Redesigning a minibinder against a bacterial nucleotidyltransferase domain

A phenylalanine on the face of a helix, with a tyrosine and a tryptophan nearby, marked the site in this run. The target was a bacterial polymerase beta nucleotidyltransferase domain-containing protein, and the binder a helical miniprotein of 92 residues. All structures and outcomes here were computed, not measured.

Target sequence: MDISKCANYLKDKEKRKIWEREKIRRKAMAKLSLLNKILSNFSEVKKAYIFGSIIKEGKFRENSDIDIALEGKVKGDYFLIWSELEEKLNEGVDLRILNSGVTSQIIKKEGKLIYERRN

Starting binder: NEEKELAEEIEEIFKKVFDDEVKKEIDELRKKASSDGKYIKLDRFLAAMPKQFERIVNKAKKGGESIEDVEERLEQMIEALAEFLERLAKKL

Modelled complex:
């Protein structure tokens, strides 16, 4: 067995694997264009961020959830919003509500703002 | 161990939230909302609730989130459920 050919085979296999993950991520990211229309129906939603694997190249997989964080007084609408998101995106969604805690501050700093209510 | 105990606590809270008394109250709300599309959305949300609790339990079992984060997420879900049911009842 030629060790050099084996190494090249493994490198090519890993590149194809990363490329396939990126196709999945880009397909999911394209669906997020629907967020503005969906979230605009919920007047108490002021901002929404995406974070986690969906915004990290090569990290989003077919069984990954889209991590979304909302800013606003939206606890009463939480399950309505969650249900609409999963239905219309046809993706698993992990929805949380931002507060003053450390995790929420990290999300605001490192996440991507993808919806902001105009008013 | 602490993560295991928290996951068990979350599962116990879920069982308390969806006990027979809660199911009975939901059935009364369905009867009132049957003429208006709310019934369909309520059924979908109730079918989805176990998935959200299971997601939180699985993340707690895997580790990587602080116990404080997991507890906070659980509290948010319980409060969200209570507020959702309260608003639904007011509309009926």

The binder's third and fourth helices lay across the target's Tyr78, Phe79 and Trp82. They also reached the neighbouring strand, from Val93 to Ile97, and the acidic Asp65, Glu86 and Asp94. Each round made a few edits to the parent, the best binder up to that point, and was compared with it. Edited residues always belong to the binder.

Round 1 combined Arg73 to Tyr with Ala80 to Trp, and predicted binding was diminished. On the fourth helix, Arg73 had paired with the target's Asp94, while Ala80 sat against its Lys75, Tyr78 and Phe79. The variant could not be placed reliably. Either the lost charge or the bulky indole may have been responsible.

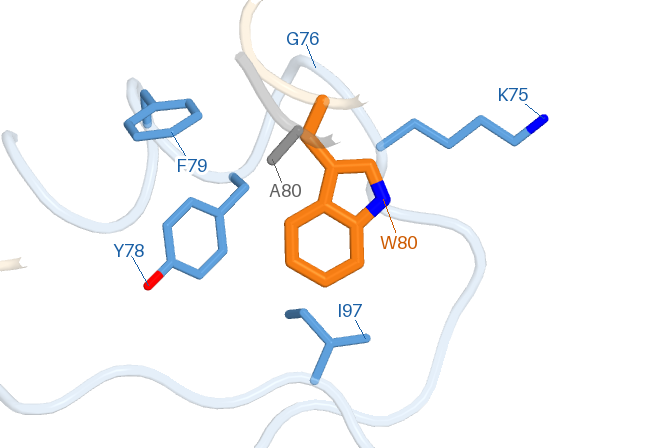
Ala80 to Trp beside Lys75, Tyr78 and Phe79, with the old side chain gray, the new one orange and the target's residues blue. In every panel, a dashed line is a polar contact in that particular model; the text goes by what most predictions agree on, which may be fewer bonds.

Round 2 tried Arg73 to Lys, Glu83 to Trp and Phe84 to Leu, and there was reason to expect weaker binding. Lysine kept the charge at 73 but lacked arginine's flat, hydrogen-bonding tip. Glu83 had hydrogen-bonded to the backbone of the target's Gly76, and Phe84 had rested on its Leu80. With no dependable model of the complex, I could not separate these edits.

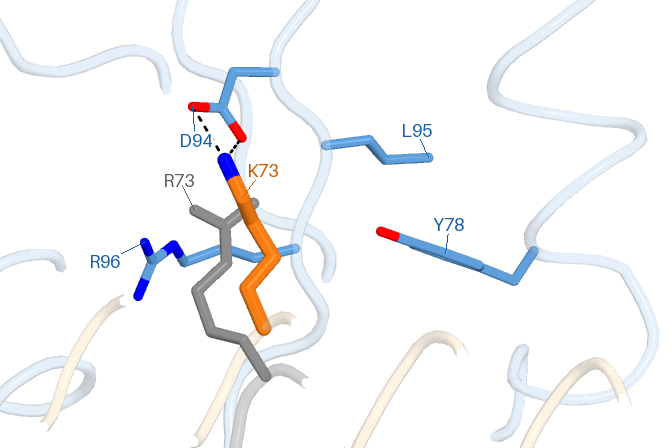
Arg73 to Lys near the target's Tyr78, Asp94, Leu95 and Arg96.

In round 3, modeling suggested that with Gln52 to Tyr, Glu68 to Ala and Glu71 to Lys the binder gained affinity. Gln52, on the third helix, had hydrogen-bonded to the target's Tyr78 and Trp82. Tyrosine gave up those bonds but stayed against its Phe79 and Trp82, where a ring plausibly suits the aromatic surface better. Positions 68 and 71 made no lasting contact, though the reduced negative charge may have helped near the target's acids. Elsewhere, Arg73 gained a hydrogen bond to the backbone of the target's Leu95, and Lys59 took over from Arg55 in pairing with its Asp65. All three edits went into the new parent.

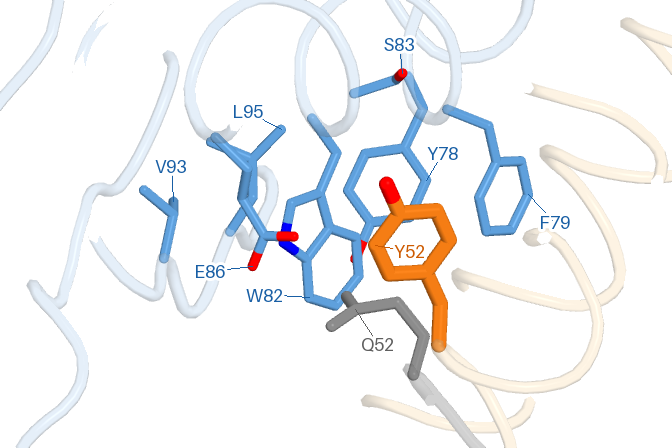
Gln52 to Tyr among the target's Tyr78, Phe79 and Trp82.

Round 4 brought Ala80 to Ile and Leu81 to Pro, which by the calculations appeared to compromise binding severely. No reliable complex emerged. Leu81 had only grazed the target's Phe79, but proline lacks a backbone NH and probably disrupted the fourth helix. That made it hard to judge isoleucine in alanine's place beside the target's Tyr78.

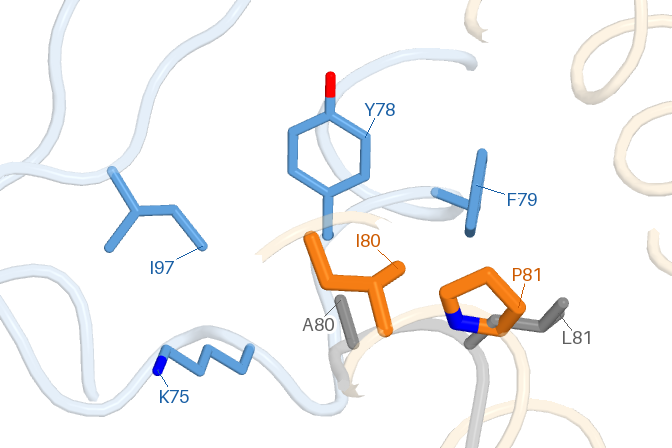
Ala80 to Ile and Leu81 to Pro by the target's Lys75, Tyr78, Phe79 and Ile97.

When Ile56 to Leu and Gln76 to Glu entered the parent in round 5, predicted binding declined sharply. Ile56 had brushed the target's Trp82 and Asp94, and Gln76 had hydrogen-bonded to the backbone of its Ile97. Glutamate has the shape of glutamine but cannot donate a hydrogen bond, which could matter against a strand edge. The placement was too uncertain to check this.

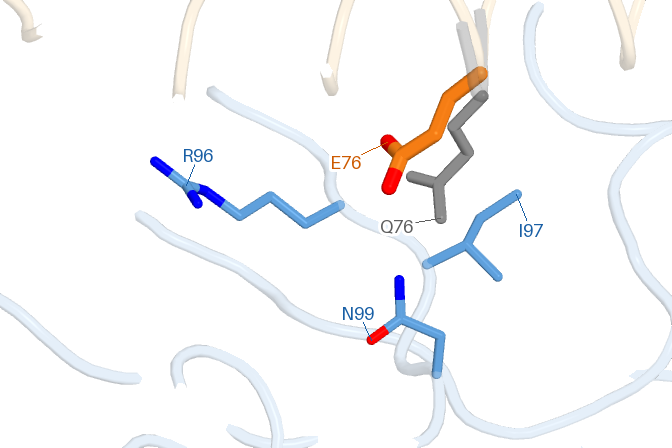
Gln76 to Glu next to the target's Arg96, Ile97 and Asn99.

The bottom line on round 6, Arg55 to Ser with Asp69 to Gly, was much poorer predicted binding. Arg55 had formed a salt bridge with the target's Glu86, and Asp69 had engaged its Arg96 and Thr103. Neither replacement has the charge or reach for those partners, and glycine also tends to loosen a helix. The model found no convincing fit.

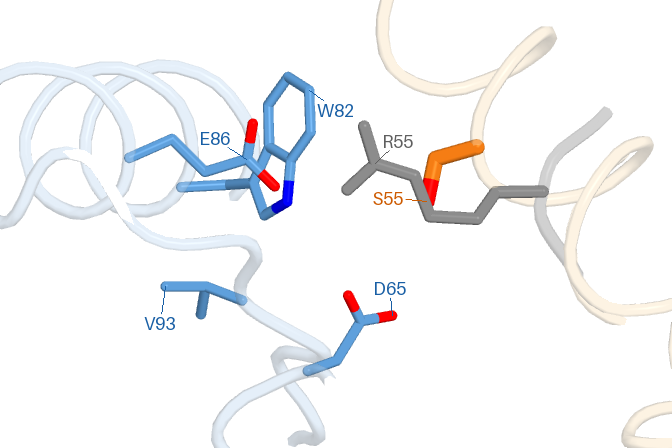
Arg55 to Ser facing the target's Asp65, Trp82, Glu86 and Val93.

Round 7 paired Arg73 to Glu with Arg87 to Tyr, and computed binding was greatly diminished, with no trustworthy complex. The arginines had made salt bridges to the target's Asp94 and Asp77, respectively. Glutamate would face a like charge at Asp94, while tyrosine would leave Asp77 without its partner. Either could account for the drop.

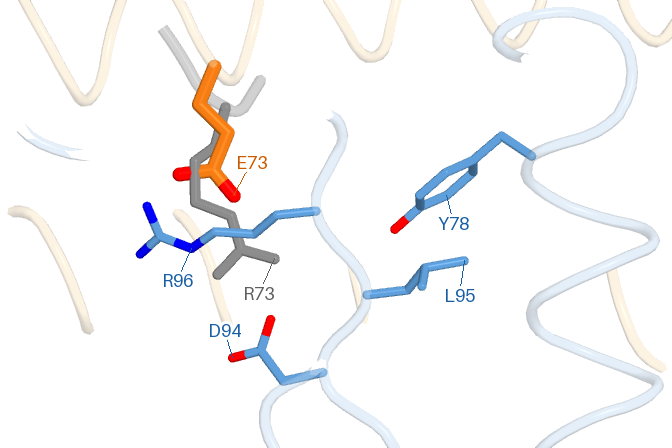
Arg73 to Glu beside the target's Asp94, Leu95 and Arg96.

For round 8, with Glu65 to Lys, Met77 to Gln and Glu83 to Arg, there was reason to expect far weaker binding. Met77 had nestled among the target's Tyr78, Phe79 and Trp82, an unpromising place for a polar amide. The charge reversals put positive groups where the loop residue Glu65 had met the target's Arg96 and Glu83 had met its Lys75. These remained suspicions, as the binder had no well-defined placement.

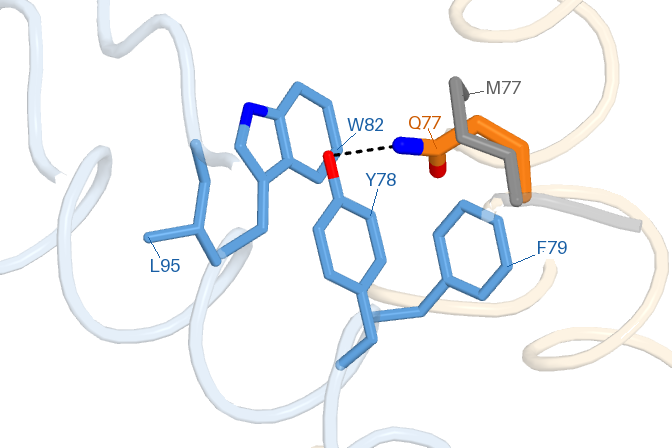
Met77 to Gln among the target's Tyr78, Phe79, Trp82 and Leu95.

In round 9, modeling suggested that upon Ala48 to Gly and Arg55 to Lys the binder gained affinity. Neither residue at 48 held a contact with the target. Arg55 had been pairing only with the target's Glu86. Lysine kept that partner, added a salt bridge to its Asp65, lay along its Trp82 and hydrogen-bonded to the backbone of its Val93. The compact ammonium group probably fitted between these acceptors better, although the glycine was not tested separately. Both edits were carried forward.

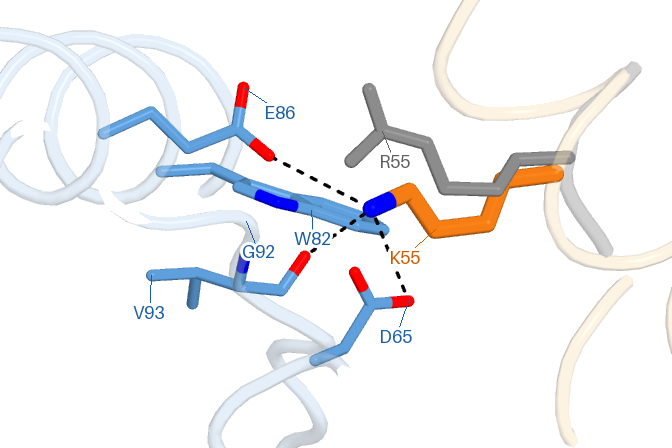
Arg55 to Lys amid the target's Asp65, Trp82, Glu86 and Val93.

Round 10 made Glu9 to Ala, Arg44 to Lys and Ile56 to Leu, which appeared in the calculations to compromise binding badly. Glu9, on the first helix, had no regular partner on the target, and Arg44 no longer held its initial salt bridge to the target's Glu87. Ile56 touched only lightly. The variant could not be positioned with confidence, and the old contacts did not explain why.

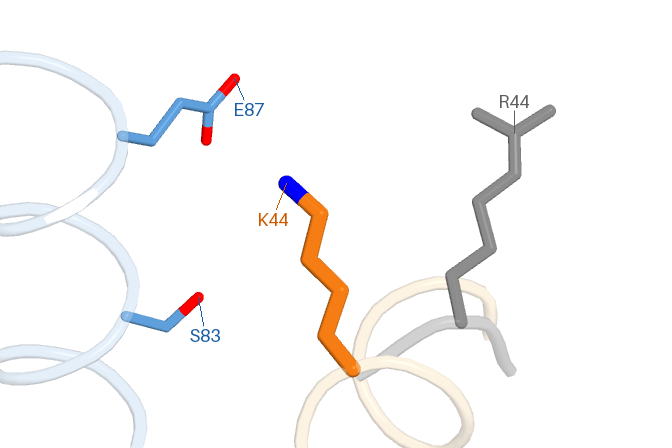
Arg44 to Lys near the target's Ser83 and Glu87, with the variant superimposed on the earlier design's pose.

When round 11 introduced Lys55 to Asn, Glu65 to Ile and Phe84 to Tyr, predicted binding declined steeply, leaving no credible complex. Asparagine is too short and uncharged to link the target's Asp65 and Glu86 as lysine had. Isoleucine could not pair with its Arg96, and tyrosine brought a hydroxyl toward its hydrophobic Leu80. Any of these may have contributed.

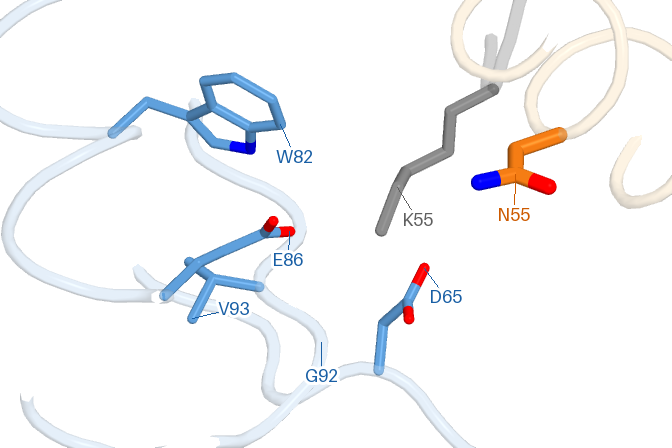
Lys55 to Asn near the target's Asp65, Trp82, Glu86 and Val93.

The verdict on round 12, Lys55 to Met with Gln76 to His, was far poorer predicted binding, again without a reliable placement. Methionine has roughly lysine's length but cannot form salt bridges. Together with the serine and asparagine variants, this suggested that position 55 needed a positive charge. Each had companion edits, however, and here histidine may have spoiled the bond to the target's Ile97.

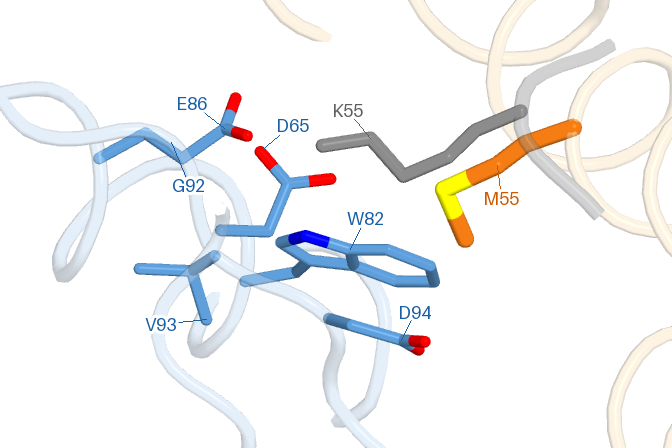
Lys55 to Met beside the target's Asp65, Trp82, Glu86 and Asp94.

Round 13 combined Phe53 to Tyr with Arg73 to Gln, and modeled binding was greatly diminished. Phe53 had leaned on the target's Phe79, where an added hydroxyl might be buried without a partner. Glutamine could not replace the salt bridge to its Asp94. The complex was unresolved, but every replacement of Arg73, including lysine, had now come with a predicted loss, hinting that the guanidinium group itself mattered.

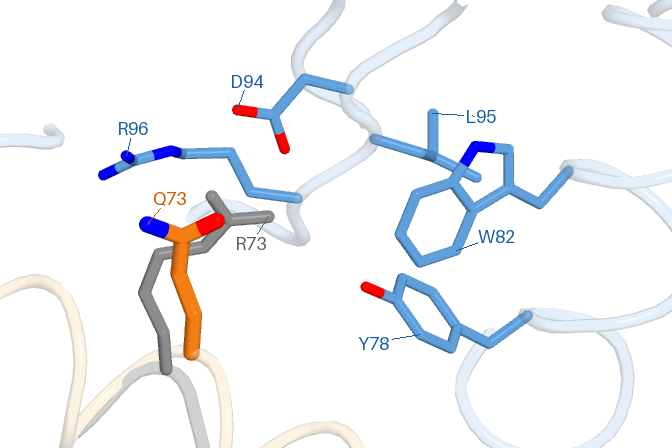
Arg73 to Gln near the target's Trp82, Asp94, Leu95 and Arg96.

Round 14 repeated Ile56 to Leu and Gln76 to Glu on the newer parent, and there was reason to expect weaker binding. This time the contacts could be read. Leu56 made no lasting contact, and Glu76 lost the hydrogen bond to the target's Ile97, merely skimming that residue and its Lys75. Met77 also left the target's Trp82, and Lys59 left its Asp65. A new salt bridge from Lys41 to the target's Glu84 apparently did not compensate.

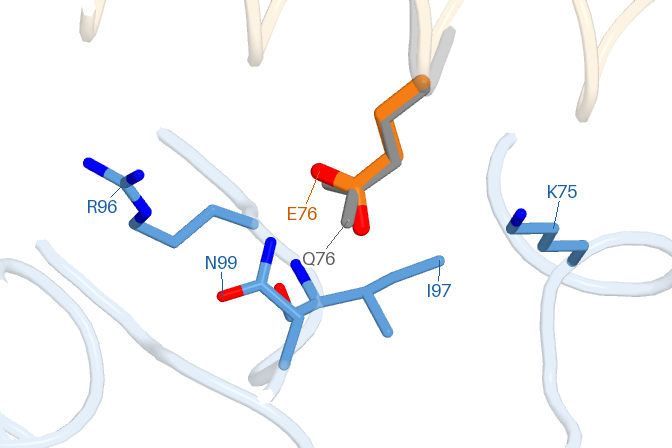
Gln76 to Glu by the target's Lys75, Arg96, Ile97 and Asn99.

In round 15, modeling suggested that with Asp43 to Glu and Ala80 to Tyr the binder gained a great deal of affinity. Position 43 stayed clear of the target, making the tyrosine the likelier cause. It kept alanine's contacts with the target's Lys75 and Tyr78 and traded its Phe79 for its Ile97. The ring presumably covered surface that a methyl group could not, outweighing the hydrogen bonds lost by the binder's Asp69, Glu72 and Gln76. Bulk was evidently allowed here, so the earlier tryptophan and isoleucine may have had unsuitable shapes or suffered from their companion edits. This variant became the parent.

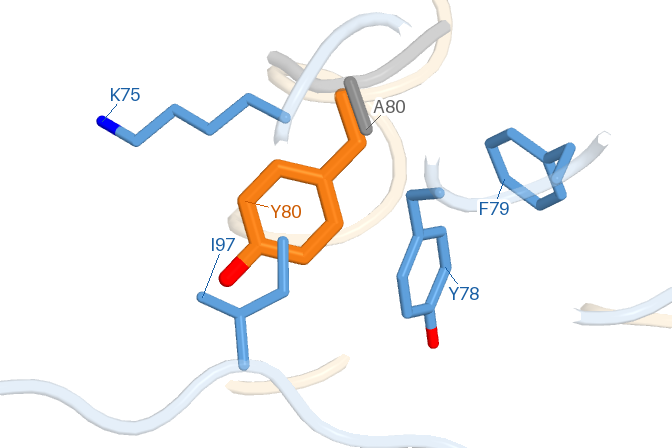
Ala80 to Tyr against the target's Lys75, Tyr78, Phe79 and Ile97.

Round 16 made Lys41 to Thr, Ile78 to Lys and Arg87 to Met, which by the calculations appeared to compromise binding heavily. Positions 41 and 78 were not engaged with the target before or after. Met87 still rested on the target's Gly76, but lost arginine's hydrogen bond to that backbone and its salt bridge to the target's Asp77. Those polar links looked like the main cost.

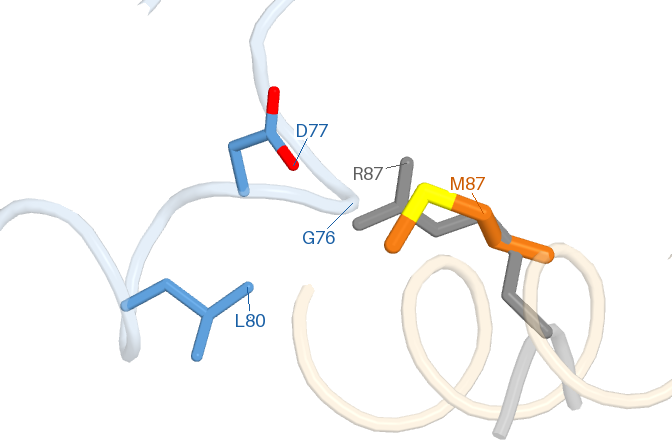
Arg87 to Met beside the target's Gly76, Asp77 and Leu80.

When Ile78 to Lys and Leu88 to Met were introduced in round 17, predicted binding held about steady, and the parent was retained. Both positions on the fourth helix remained out of contact with the target. This made Lys78 an unlikely explanation for the previous round's result.

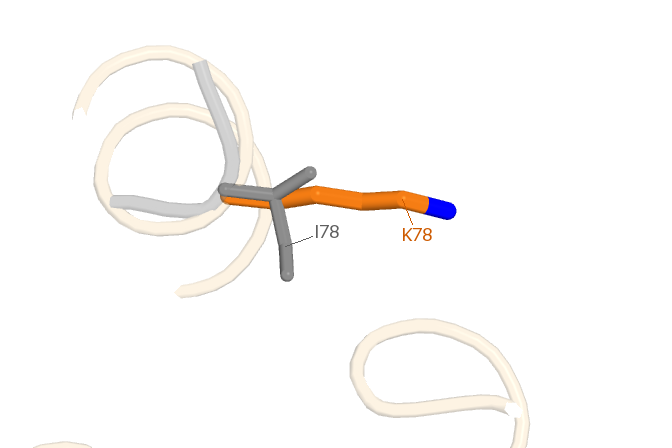
Ile78 to Lys, with no target residue near enough to be drawn.

The bottom line on round 18, Glu11 to Arg, Phe14 to Trp and Arg44 to Lys, was much poorer predicted binding. None of these positions held a target contact, yet the binder shifted. Phe53 left the target's Phe79, and Arg73 and Arg87 lost their hydrogen bonds to the target's backbone. A larger ring in the first helix may have disturbed the bundle, though Lys44 had also been present in round 10 and could not be excluded.

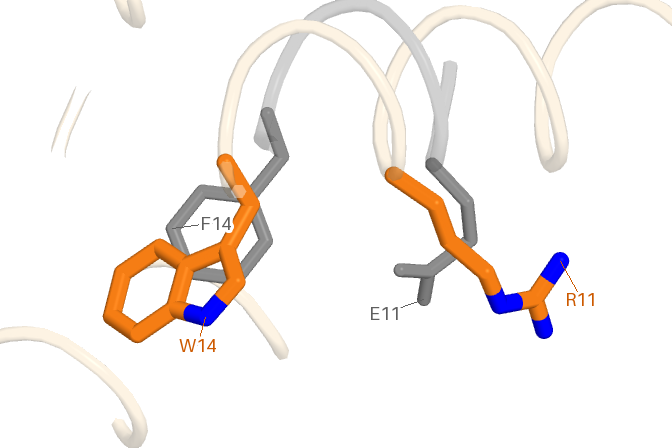
Phe14 to Trp and Glu11 to Arg, with the old binder superimposed on the new pose and no target residue near enough to be drawn.

Round 19 paired Asp36 to Glu with Arg87 to Met, and predicted binding was greatly diminished. Position 36, on the second helix, stayed off the interface. Met87 again lost the salt bridge to the target's Asp77 and the hydrogen bond to its Gly76, and the binder moved, pulling Phe53 off the target's Phe79. A large loss with different companions strengthened the case that Arg87 anchored this end.

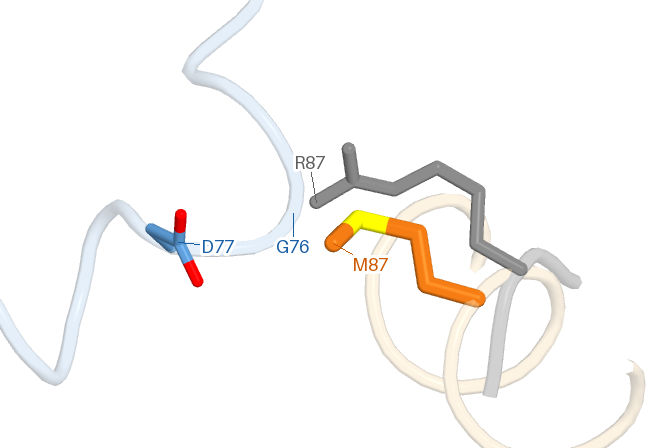
Arg87 to Met near the target's Gly76 and Asp77, with the old binder superimposed on the new pose.

The best design overall came from round 15. It carried Asp43 to Glu, Ala48 to Gly, Gln52 to Tyr, Arg55 to Lys, Glu68 to Ala, Glu71 to Lys and Ala80 to Tyr. It was predicted to bind far better than the starting design, with a confidently modeled interface.

Final binder: NEEKELAEEIEEIFKKVFDDEVKKEIDELRKKASSDGKYIKLERFLAGMPKYFEKIVNKAKKGGESIADVKERLEQMIEYLAEFLERLAKKL

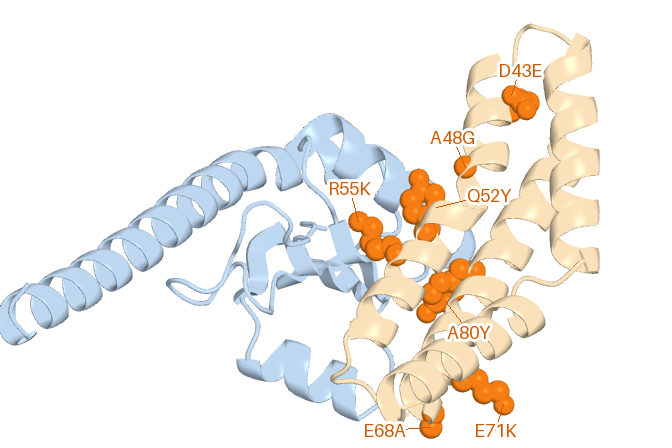
The whole final complex, with the target pale blue, the binder pale orange and the side chains that differ from the start shown as orange spheres.

For this target, the predictions favored a hydrophobic, largely aromatic centre. The binder's Phe45, Met49, Tyr52, Phe53, Met77 and Leu81 surrounded the target's Phe79, with Tyr52, Ile56 and Met77 covering its Trp82. Tyr80 extended the patch to the target's Tyr78 and Ile97, and Phe84 met its Leu80.

Around that centre, they favored well-placed positive side chains: lysine at 55 between the target's Asp65 and Glu86, lysine at 59 by its Asp65 and Asp94, arginine at 73 for its Asp94 and Leu95 backbone, and arginine at 87 for its Asp77 and Gly76 backbone. The binder's Glu79 and Glu83 flanked the target's Lys75.

The predictions argued against removing the charge at 55 or 87, replacing Arg73, making Met77 polar, putting proline in the fourth helix, or combining Leu56 with Glu76. Even edits away from the interface sometimes came with large predicted losses. Because every round changed several residues together, these preferences for individual positions remain inferences.